This notebook follows a 113-residue nanobody built against a Putative homeobox protein PKNOX2-like from Penaeus, a relative of proteins that typically bind DNA. Every structure and every effect on binding given here is a computed prediction, with no laboratory measurement behind it. Residues are numbered sequentially along each chain.

Target sequence: MNASLSASDSRRRTHQHPREAIEVLTAWLTEHRDHPYPDDDQKASLVRRTGLSTQQVGHWFTNARRRLLPKLRADLTKE

Starting nanobody, the first incumbent: QVQLQESGGGLVQAGGSLRLSCAASGNGFSTYSMGWYRQAPGKEREFVAAIIGRRITSYADSVKGRFTISRDNAKNTVYLQMNSLKPEDTAVYYCASLARDYWGQGTQVTVSS

A model of the two together, with the target as the first chain:
């Protein structure tokens, strides 16, 4: 079982986009790295586009801000 | 607002190569995360490749090792180099801004056997 923030285990609605969900969330985090907290409207858009629940998106950001964001910032400063 | 335009599609024999381009107009392209998707007739759209930030890339398993996504921020352009093409790669290819949900109009790629 993939217990991370992926919705891939629900094959009828979210497996069609499991990799797209993570790529979308990671792209959003990267572009908003200076204020990596989606407001309610931004979160609703991410929920709609990824097929994840609001809670899944929130948990993803909590984890990603600690574990992924430093790597993303380092990538953007390299030439 | 950003507009995306794909180009470079066409007809190619199996085993051949093709490079798609996605030109972006608008501000802020250099930090955009971009992706390529494709949709074959009668099938759902599927993820092909993404470039997150400057150089973090991701690929669908079906294209890994054959396709390469890259970007040229001076030209506001993302590329998809497609090598070792197969008939099952036949589709309309779309580029997209992943974070902003902007999509191009698509470019047809047809791979003949």
């Amino acid at each position: 079982m993939n217990a991370s923030l992926s919705a891939s285990d629900s094959r009828r609605r979210t497996h069609q986009h499991p990799r797209e969900a993570i790529e979308v969330l990671t792209a959003w985090l990267t572009e908003h790295r200076d204020h990596p907290y989606p407001d309610d409207d931004q979160k609703a858009s991410l929920v709609r586009r990824t097929g994840l629940s609001t809670q899944q998106v929130g948990h993803w950001f909590t984890n990603a801000r600690r574990r992924l964001l430093p790597k993303l910032r380092a990538d953007l400063t390299k030439e | 607002q950003v507009q995306l335009q794909e180009s470079g599609g066409g007809l190619v024999q199996a085993g051949g190569s093709l490079r798609l381009s996605c030109a972006a107009s608008g501000n802020g392209f250099s930090t955009y995360s971009m992706g390529w998707y494709r949709q074959a007739p009668g099938k759902e759209r599927e993820f092909v490749a993404a470039i997150i930030g400057r150089r973090i890339t991701s690929y669908a398993d079906s294209v890994k090792g054959r396709f390469t996504i890259s970007r040229d921020n001076a030209k506001n352009t993302v590329y998809l180099q497609m090598n070792s093409l197969k008939p099952e790669d036949t589709a309309v290819y779309y580029c997209a801004s992943l974070a902003r949900d902007y999509w191009g109009q698509g470019t047809q790629v047809t791979v003949s056997s």

In its modelled pose, the starting nanobody lies mainly along a target helix running from Arg19 to His32. From the framework, Tyr37 packs against the target's Glu20, Arg45 forms a salt bridge with that same residue, and Phe47 covers the target's Arg19 and Glu23. In CDR1, Tyr32 rests on the target's Glu31 and Ser33 on its Ala27. In CDR2, Ile52 meets the target's Thr26, Ser58 hydrogen-bonds to its Glu23, and Arg54 and Arg55 reach Asp75 near the target's C-terminal end. In CDR3, Leu98 and Ala99 pack on the target's Ala27, Arg100 pairs with its Glu31, and Asp101 forms a salt bridge with its Arg49.

The first candidate carries three mutations, Ala50→Thr and Arg54→Asn in CDR2 and Leu98→Ala in CDR3. Their combined outcome for engagement of the target is a predicted loss against the incumbent, which stays. Before the change, Arg54 packs on the target's Leu76 and bonds through its backbone to Asp75, while Leu98 packs on the target's Ala27. Ala50 makes only slight contact with Glu23. The model finds no placement it trusts for the variant. Alanine offers less nonpolar surface than leucine, which may contribute, but the three effects cannot be separated.

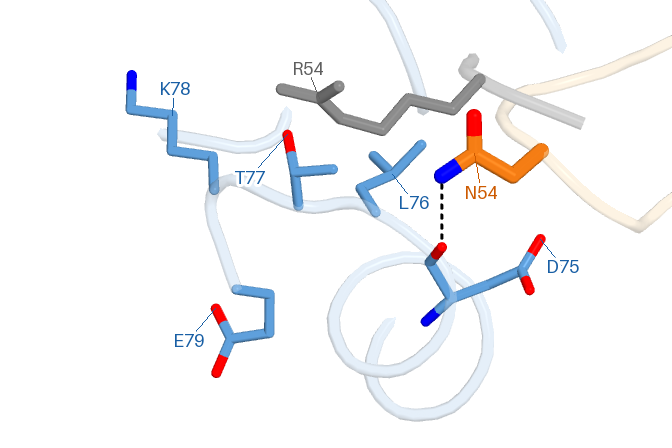
Close-up of Arg54→Asn, old side chain gray and new one orange, with the target's Asp75, Leu76, Thr77, Lys78 and Glu79 in blue. These views use one predicted model apiece and draw its polar contacts as dashes; only those that persist from model to model count as bonds in the text.

The next candidate combines Tyr32→His in CDR1, Ser58→Thr in CDR2 and Asp101→Glu in CDR3. When the three are modeled together, the complex with the target is predicted to be destabilized relative to the incumbent, which remains the starting design. The residues replaced pack on the target's Glu31, hydrogen-bond to its Glu23 and form a salt bridge with its Arg49, respectively. No dependable pose emerges to show what replaces those contacts. Threonine keeps a hydroxyl and glutamate keeps the negative charge, so the contacts do not say which mutation is at fault.

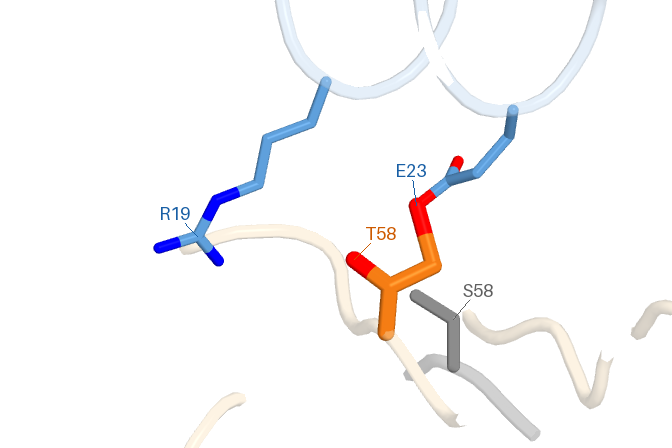
Close-up of Ser58→Thr, with the target's Arg19 and Glu23.

Now Gly53→Asp and Arg55→Ile in CDR2 join Asp101→Tyr in CDR3. There is reason to expect, from the model, that this trio makes binding to the target much weaker, and the incumbent stands. In the incumbent, Arg55 forms a salt bridge with the target's Asp75 and Asp101 forms another with its Arg49, while Gly53 lies only lightly against Thr30, Asp75 and Leu76. Neither isoleucine nor tyrosine carries a charge, so the likely cost is both salt bridges at once. The variant's own pose is too uncertain to confirm this.

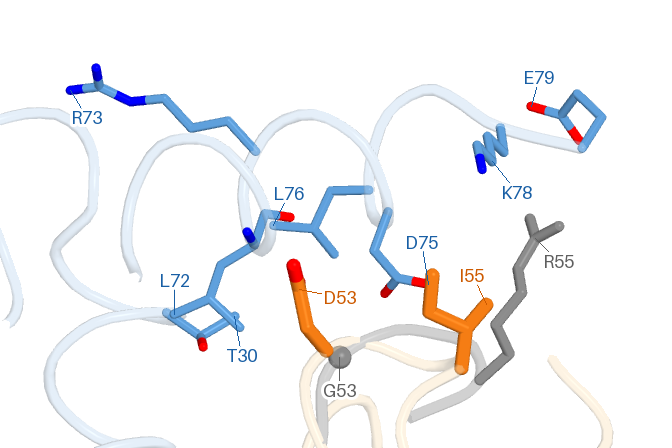
Close-up of Arg55→Ile and Gly53→Asp, the variant laid onto the earlier design's pose, with the target's Thr30, Leu72, Arg73, Asp75, Leu76, Lys78 and Glu79.

Two small trims come next, Ser33→Ala in CDR1 and Ala99→Gly in CDR3. In the double variant, the interaction with the target is predicted to be weakened, so the incumbent is kept. Ser33 packs on the target's Ala27. Ala99 packs on Ala27 and Glu31 and also bonds through its backbone to Arg49. The model cannot settle the variant on the target. Glycine lacks the methyl group that Ala99 offers to this surface, which may explain part of the loss, though the pair was never split.

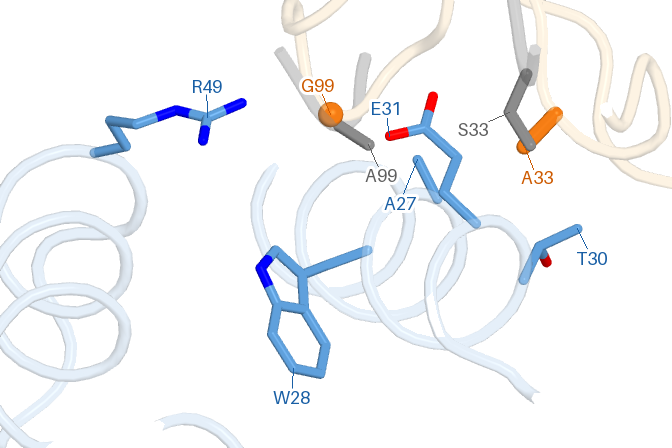
Close-up of Ala99→Gly and Ser33→Ala, with the target's Ala27, Trp28, Thr30, Glu31 and Arg49.

The following candidate pairs Ser33→Leu in CDR1 with Arg100→Tyr in CDR3. On the matter of these two mutations, binding is predicted to suffer, and the incumbent holds its place. Ser33 is a small residue against the target's Ala27, and Arg100 pairs its positive charge with Glu31. No reliable arrangement appears for the new side chains. Leucine is much bulkier than serine and may crowd this spot, but the exchange at position 100 also removes a salt bridge, so the blame stays shared.

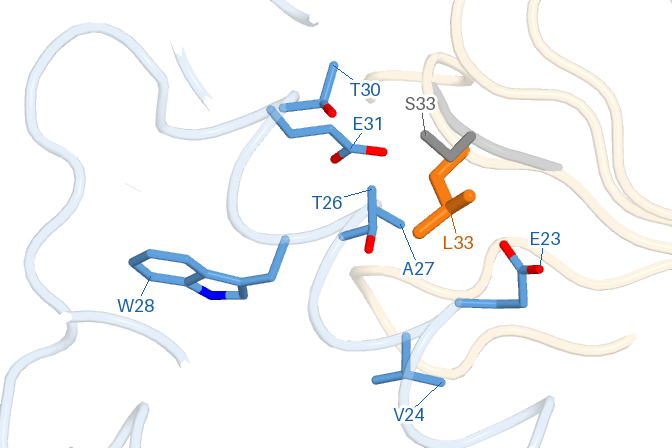
Close-up of Ser33→Leu, the variant laid onto the earlier design's pose, with the target's Glu23, Val24, Thr26, Ala27, Trp28, Thr30 and Glu31.

Ile52→Ala and Ser58→Arg in CDR2 are now tried with Asp101→Asn in CDR3. With all three installed, the binder is predicted to prove a far inferior one, and the incumbent is unchanged. Ile52 packs on the target's Thr26, Ser58 hydrogen-bonds to its Glu23, and Asp101 holds its Arg49 by a salt bridge. The variant yields no pose worth reading in detail. Asparagine is close to aspartate in size but uncharged, so losing the salt bridge is a plausible share of the damage.

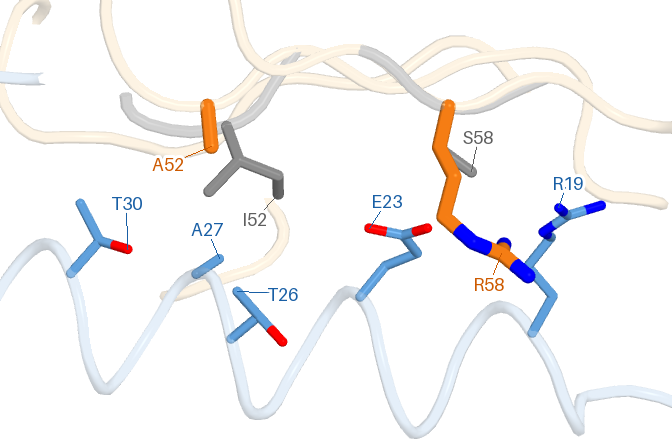
Close-up of Ile52→Ala and Ser58→Arg, the variant laid onto the earlier design's pose, with the target's Arg19, Glu23, Thr26, Ala27 and Thr30.

The next pair, Gly53→Leu and Ile56→Lys, lies entirely in CDR2. Its outcome for engagement of the target is predicted to be no real change, so the incumbent stays. Here the pose is readable, and it shifts. Leu53 packs on the target's Thr30 and Leu76, where glycine made only light contact. Lys56 leaves Asp75 and grazes Glu23. Ser97 gains a backbone hydrogen bond to Arg49, but Arg54 loses its contacts with Asp75 and Leu76, and Arg55 loses its salt bridge with Asp75. The gains and losses seem to offset each other.

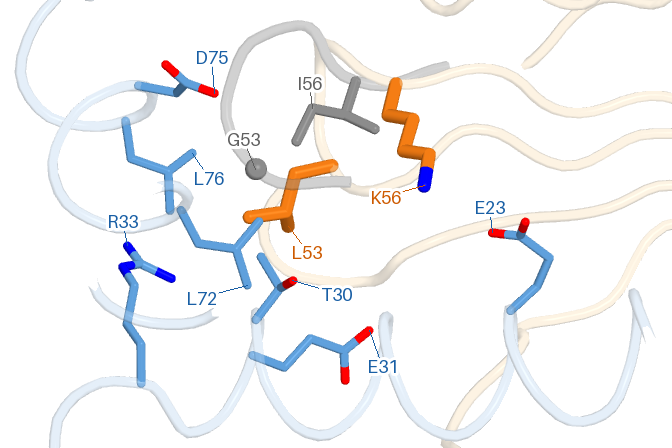
Close-up of Gly53→Leu and Ile56→Lys, with the target's Glu23, Thr30, Glu31, Arg33, Leu72, Asp75 and Leu76.

Tyr32→Leu in CDR1 is combined with Arg100→Tyr and Asp101→Glu in CDR3. When the trio is modeled, the complex with the target is predicted to be stabilized, and this candidate becomes the incumbent. Position 32 moves from packing on the target's Glu31 to packing on Thr30 and Leu76, a nonpolar partner that plausibly suits leucine. Tyr100 gives up arginine's salt bridge with Glu31 but packs on Glu31 and His32. Glu101 keeps the salt bridge with Arg49. Elsewhere, Ser30 gains a hydrogen bond to Glu31, and Arg54 packs on Asp75 as Ile56 leaves it. The gain belongs to the set.

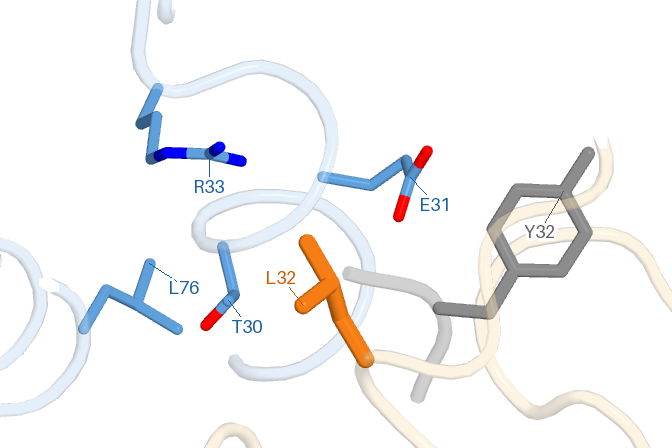
Close-up of Tyr32→Leu, with the target's Thr30, Glu31, Arg33 and Leu76.

From this new incumbent, Leu32→Lys in CDR1 is paired with Tyr100→Leu in CDR3. There is reason to expect, on the model's evidence, that the pair makes binding to the target much weaker, and the incumbent remains. Leu32 packs on the target's Thr30 and Leu76, and Tyr100 on its Glu31 and His32. The variant finds no convincing position. A charged lysine is a poor substitute for leucine beside Leu76, which may matter here, but the exchange at position 100 is not isolated.

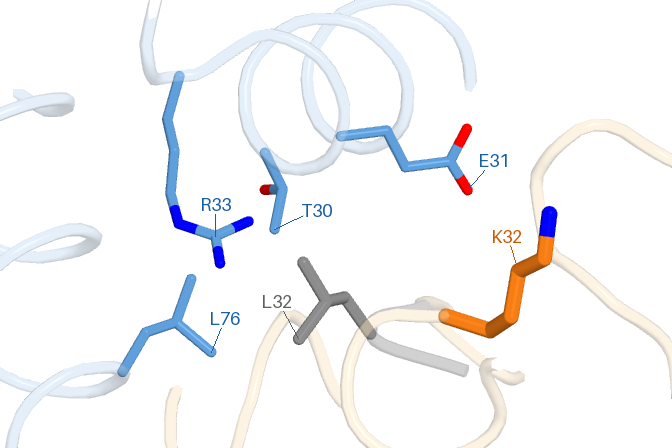
Close-up of Leu32→Lys, with the target's Thr30, Glu31, Arg33 and Leu76.

Next come Tyr59→Thr in CDR2 and Ala99→Ser in CDR3. In this variant, the interaction with the target is predicted to be greatly weakened, and the incumbent stays. Ala99 packs on the target's Ala27 and Glu31, and serine is more polar, perhaps less at ease against Ala27. Tyr59 has no steady contact with the target in the incumbent, so the contacts cannot show what its replacement costs. The variant's pose is not trustworthy enough to help.

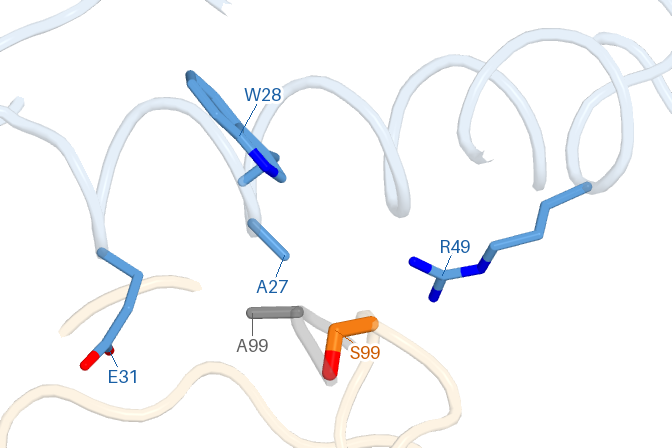
Close-up of Ala99→Ser, the variant laid onto the earlier design's pose, with the target's Ala27, Trp28, Glu31 and Arg49.

Ser33→Gly in CDR1 is now joined by Arg54→Lys in CDR2. On the matter of this pair, binding is predicted to improve by a large margin, and the candidate becomes the incumbent. Gly33 gives up packing on the target's Ala27 but gains a backbone hydrogen bond to Glu31; the lack of a side chain may allow the closer approach. Lys54 keeps the backbone bond to Asp75, and its side chain hydrogen-bonds to the backbone of both Leu76 and Lys78, where arginine's reached only Lys78. Leu98 also gains packing on Glu23. The credit cannot be divided.

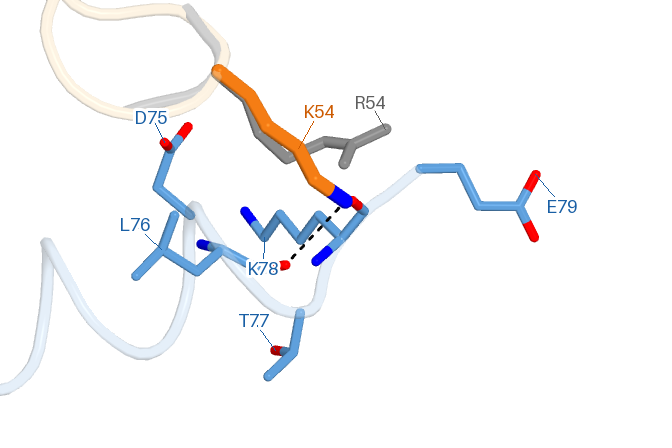
Close-up of Arg54→Lys, with the target's Asp75, Leu76, Thr77, Lys78 and Glu79.

Gly53→Tyr and Lys54→Asp, neighbors in CDR2, follow. With both installed, the binder is predicted to prove a far inferior one, and the incumbent is retained. Gly53 only skims the target's Asp75 and Leu76, whereas Lys54 is well anchored around Asp75, Leu76 and Lys78. The model offers no firm pose for the pair. Aspartate reverses the charge at position 54 and would likely be repelled by Asp75, although the bulky tyrosine may also contribute.

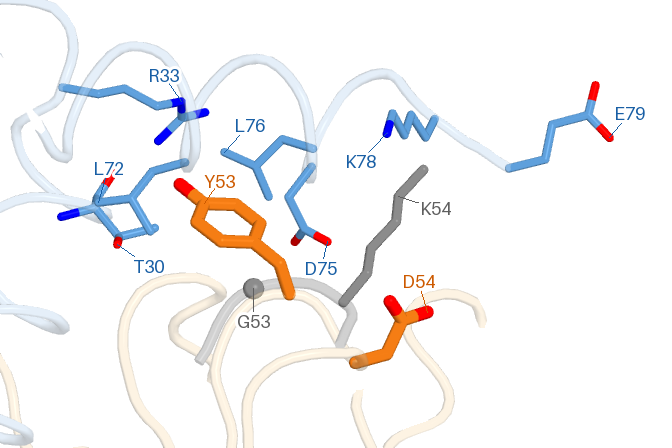
Close-up of Lys54→Asp and Gly53→Tyr, the variant laid onto the earlier design's pose, with the target's Thr30, Arg33, Leu72, Asp75, Leu76, Lys78 and Glu79.

Two positions now return to their starting residues, with Lys54→Arg in CDR2 and Tyr100→Arg in CDR3. The outcome of the pair for engagement of the target is predicted to be a large loss, and the incumbent stands. Lys54 and its hydrogen bonds to the backbone of Leu76 and Lys78 are at stake, as is Tyr100's packing on Glu31 and His32. Both arginines made contacts in earlier incumbents, and no clear pose shows why they fail together here. The contacts leave this result unexplained.

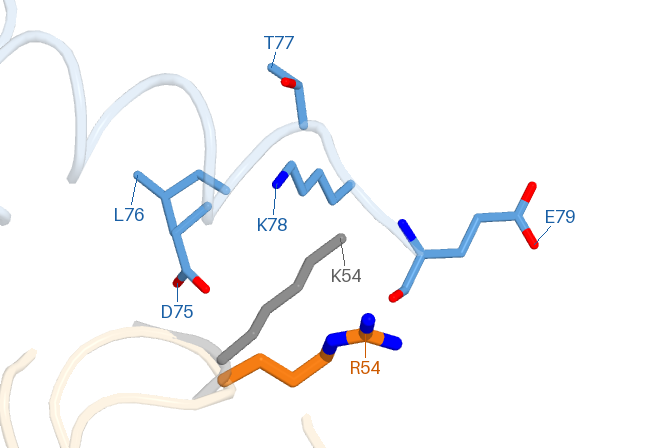
Close-up of Lys54→Arg, the variant laid onto the earlier design's pose, with the target's Asp75, Leu76, Thr77, Lys78 and Glu79.

Another pair of reversions follows, Leu32→Tyr in CDR1 and Glu101→Asp in CDR3. When the two are modeled, the complex with the target is predicted to be destabilized, and the incumbent stays. This time the pose is clear. Tyr32 keeps leucine's packing on Thr30, Glu31 and Leu76 and its backbone hydrogen bond to Glu31, and adds contact with Arg33. Asp101 keeps both the packing and the salt bridge with Arg49. Nothing visible is lost, so the contacts do not account for the decline.

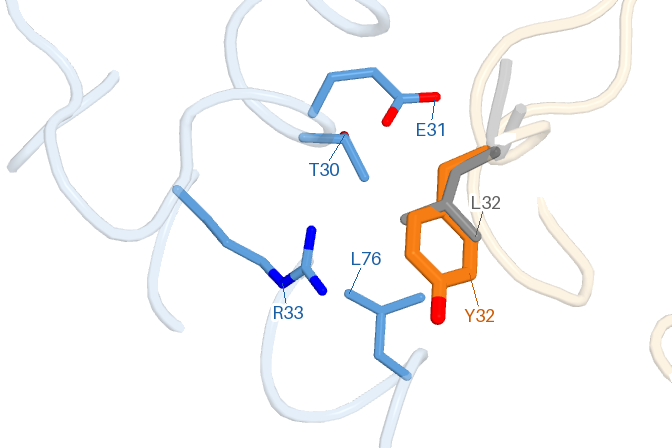
Close-up of Leu32→Tyr, with the target's Thr30, Glu31, Arg33 and Leu76.

Ser58→His and Tyr59→Asp, adjacent in CDR2, are tried next. There is reason to expect, from the prediction, that they make binding to the target much weaker, and the incumbent is kept. Ser58 packs on the target's Glu23 and hydrogen-bonds to it. Histidine is considerably larger and may not fit as neatly. Tyr59 again lacks a steady target contact, so its part is unclear, and the variant settles into no credible pose.

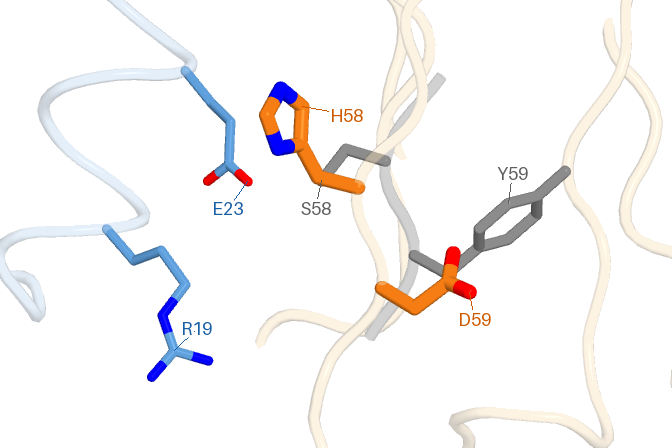
Close-up of Ser58→His and Tyr59→Asp, with the target's Arg19 and Glu23.

Tyr59→Pro in CDR2 is combined with Leu98→Ile in CDR3. In this variant, the interaction with the target is predicted to be greatly weakened, and the incumbent holds. Leu98 packs on the target's Glu23 and Ala27 and bonds through its backbone to Arg49. Isoleucine is equally nonpolar and the same size, so polarity does not explain the drop. Proline stiffens the backbone and may disturb CDR2, but with no settled pose that remains a guess.

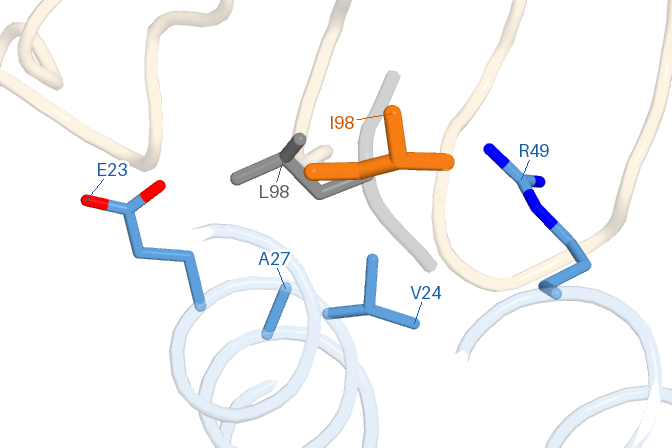
Close-up of Leu98→Ile, with the target's Glu23, Val24, Ala27 and Arg49.

The overall best is therefore the incumbent set by Ser33→Gly with Arg54→Lys, which also carries Leu32, Tyr100 and Glu101. It is predicted to bind far better than the starting design, with moderate confidence in its interface.

Final nanobody: QVQLQESGGGLVQAGGSLRLSCAASGNGFSTLGMGWYRQAPGKEREFVAAIIGKRITSYADSVKGRFTISRDNAKNTVYLQMNSLKPEDTAVYYCASLAYEYWGQGTQVTVSS

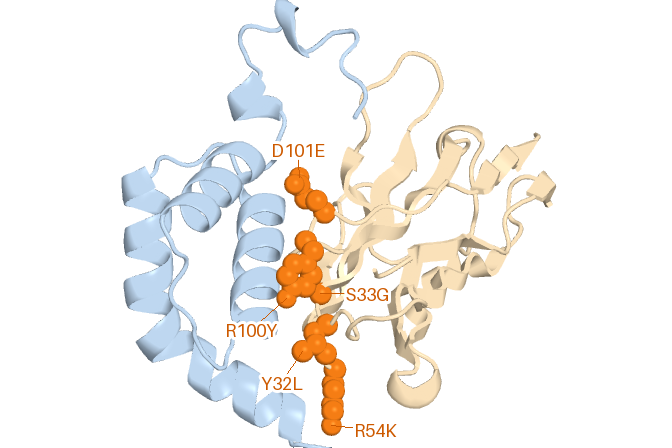
The whole final complex, target pale blue and binder pale orange, with the side chains that differ from the start as orange spheres.

The predictions favor a binder that lies along the target's Arg19–His32 helix and also grips Arg49 and the stretch from Asp75 to Glu79. Position 101 wants an acid for Arg49: aspartate and glutamate both form the salt bridge, while candidates with asparagine or tyrosine lose. Position 55 favors arginine, opposite Asp75. Position 54 favors a long, positively charged side chain, lysine in the best design; candidates with asparagine or aspartate fall behind.

Position 32 does best with leucine near Thr30 and Leu76, and position 33 with glycine, though each gained its place alongside other mutations. Tyrosine at 100 is a tentative choice, since it appears in both a losing and a winning combination. Ile52, Ser58, Leu98 and Ala99 are best left alone: every candidate that changes one of them loses, always in company. The same holds for Tyr59, even though the contacts do not show why. Above all, avoid giving up the charges that face Asp75 and Arg49, and avoid placing a negative charge beside Asp75.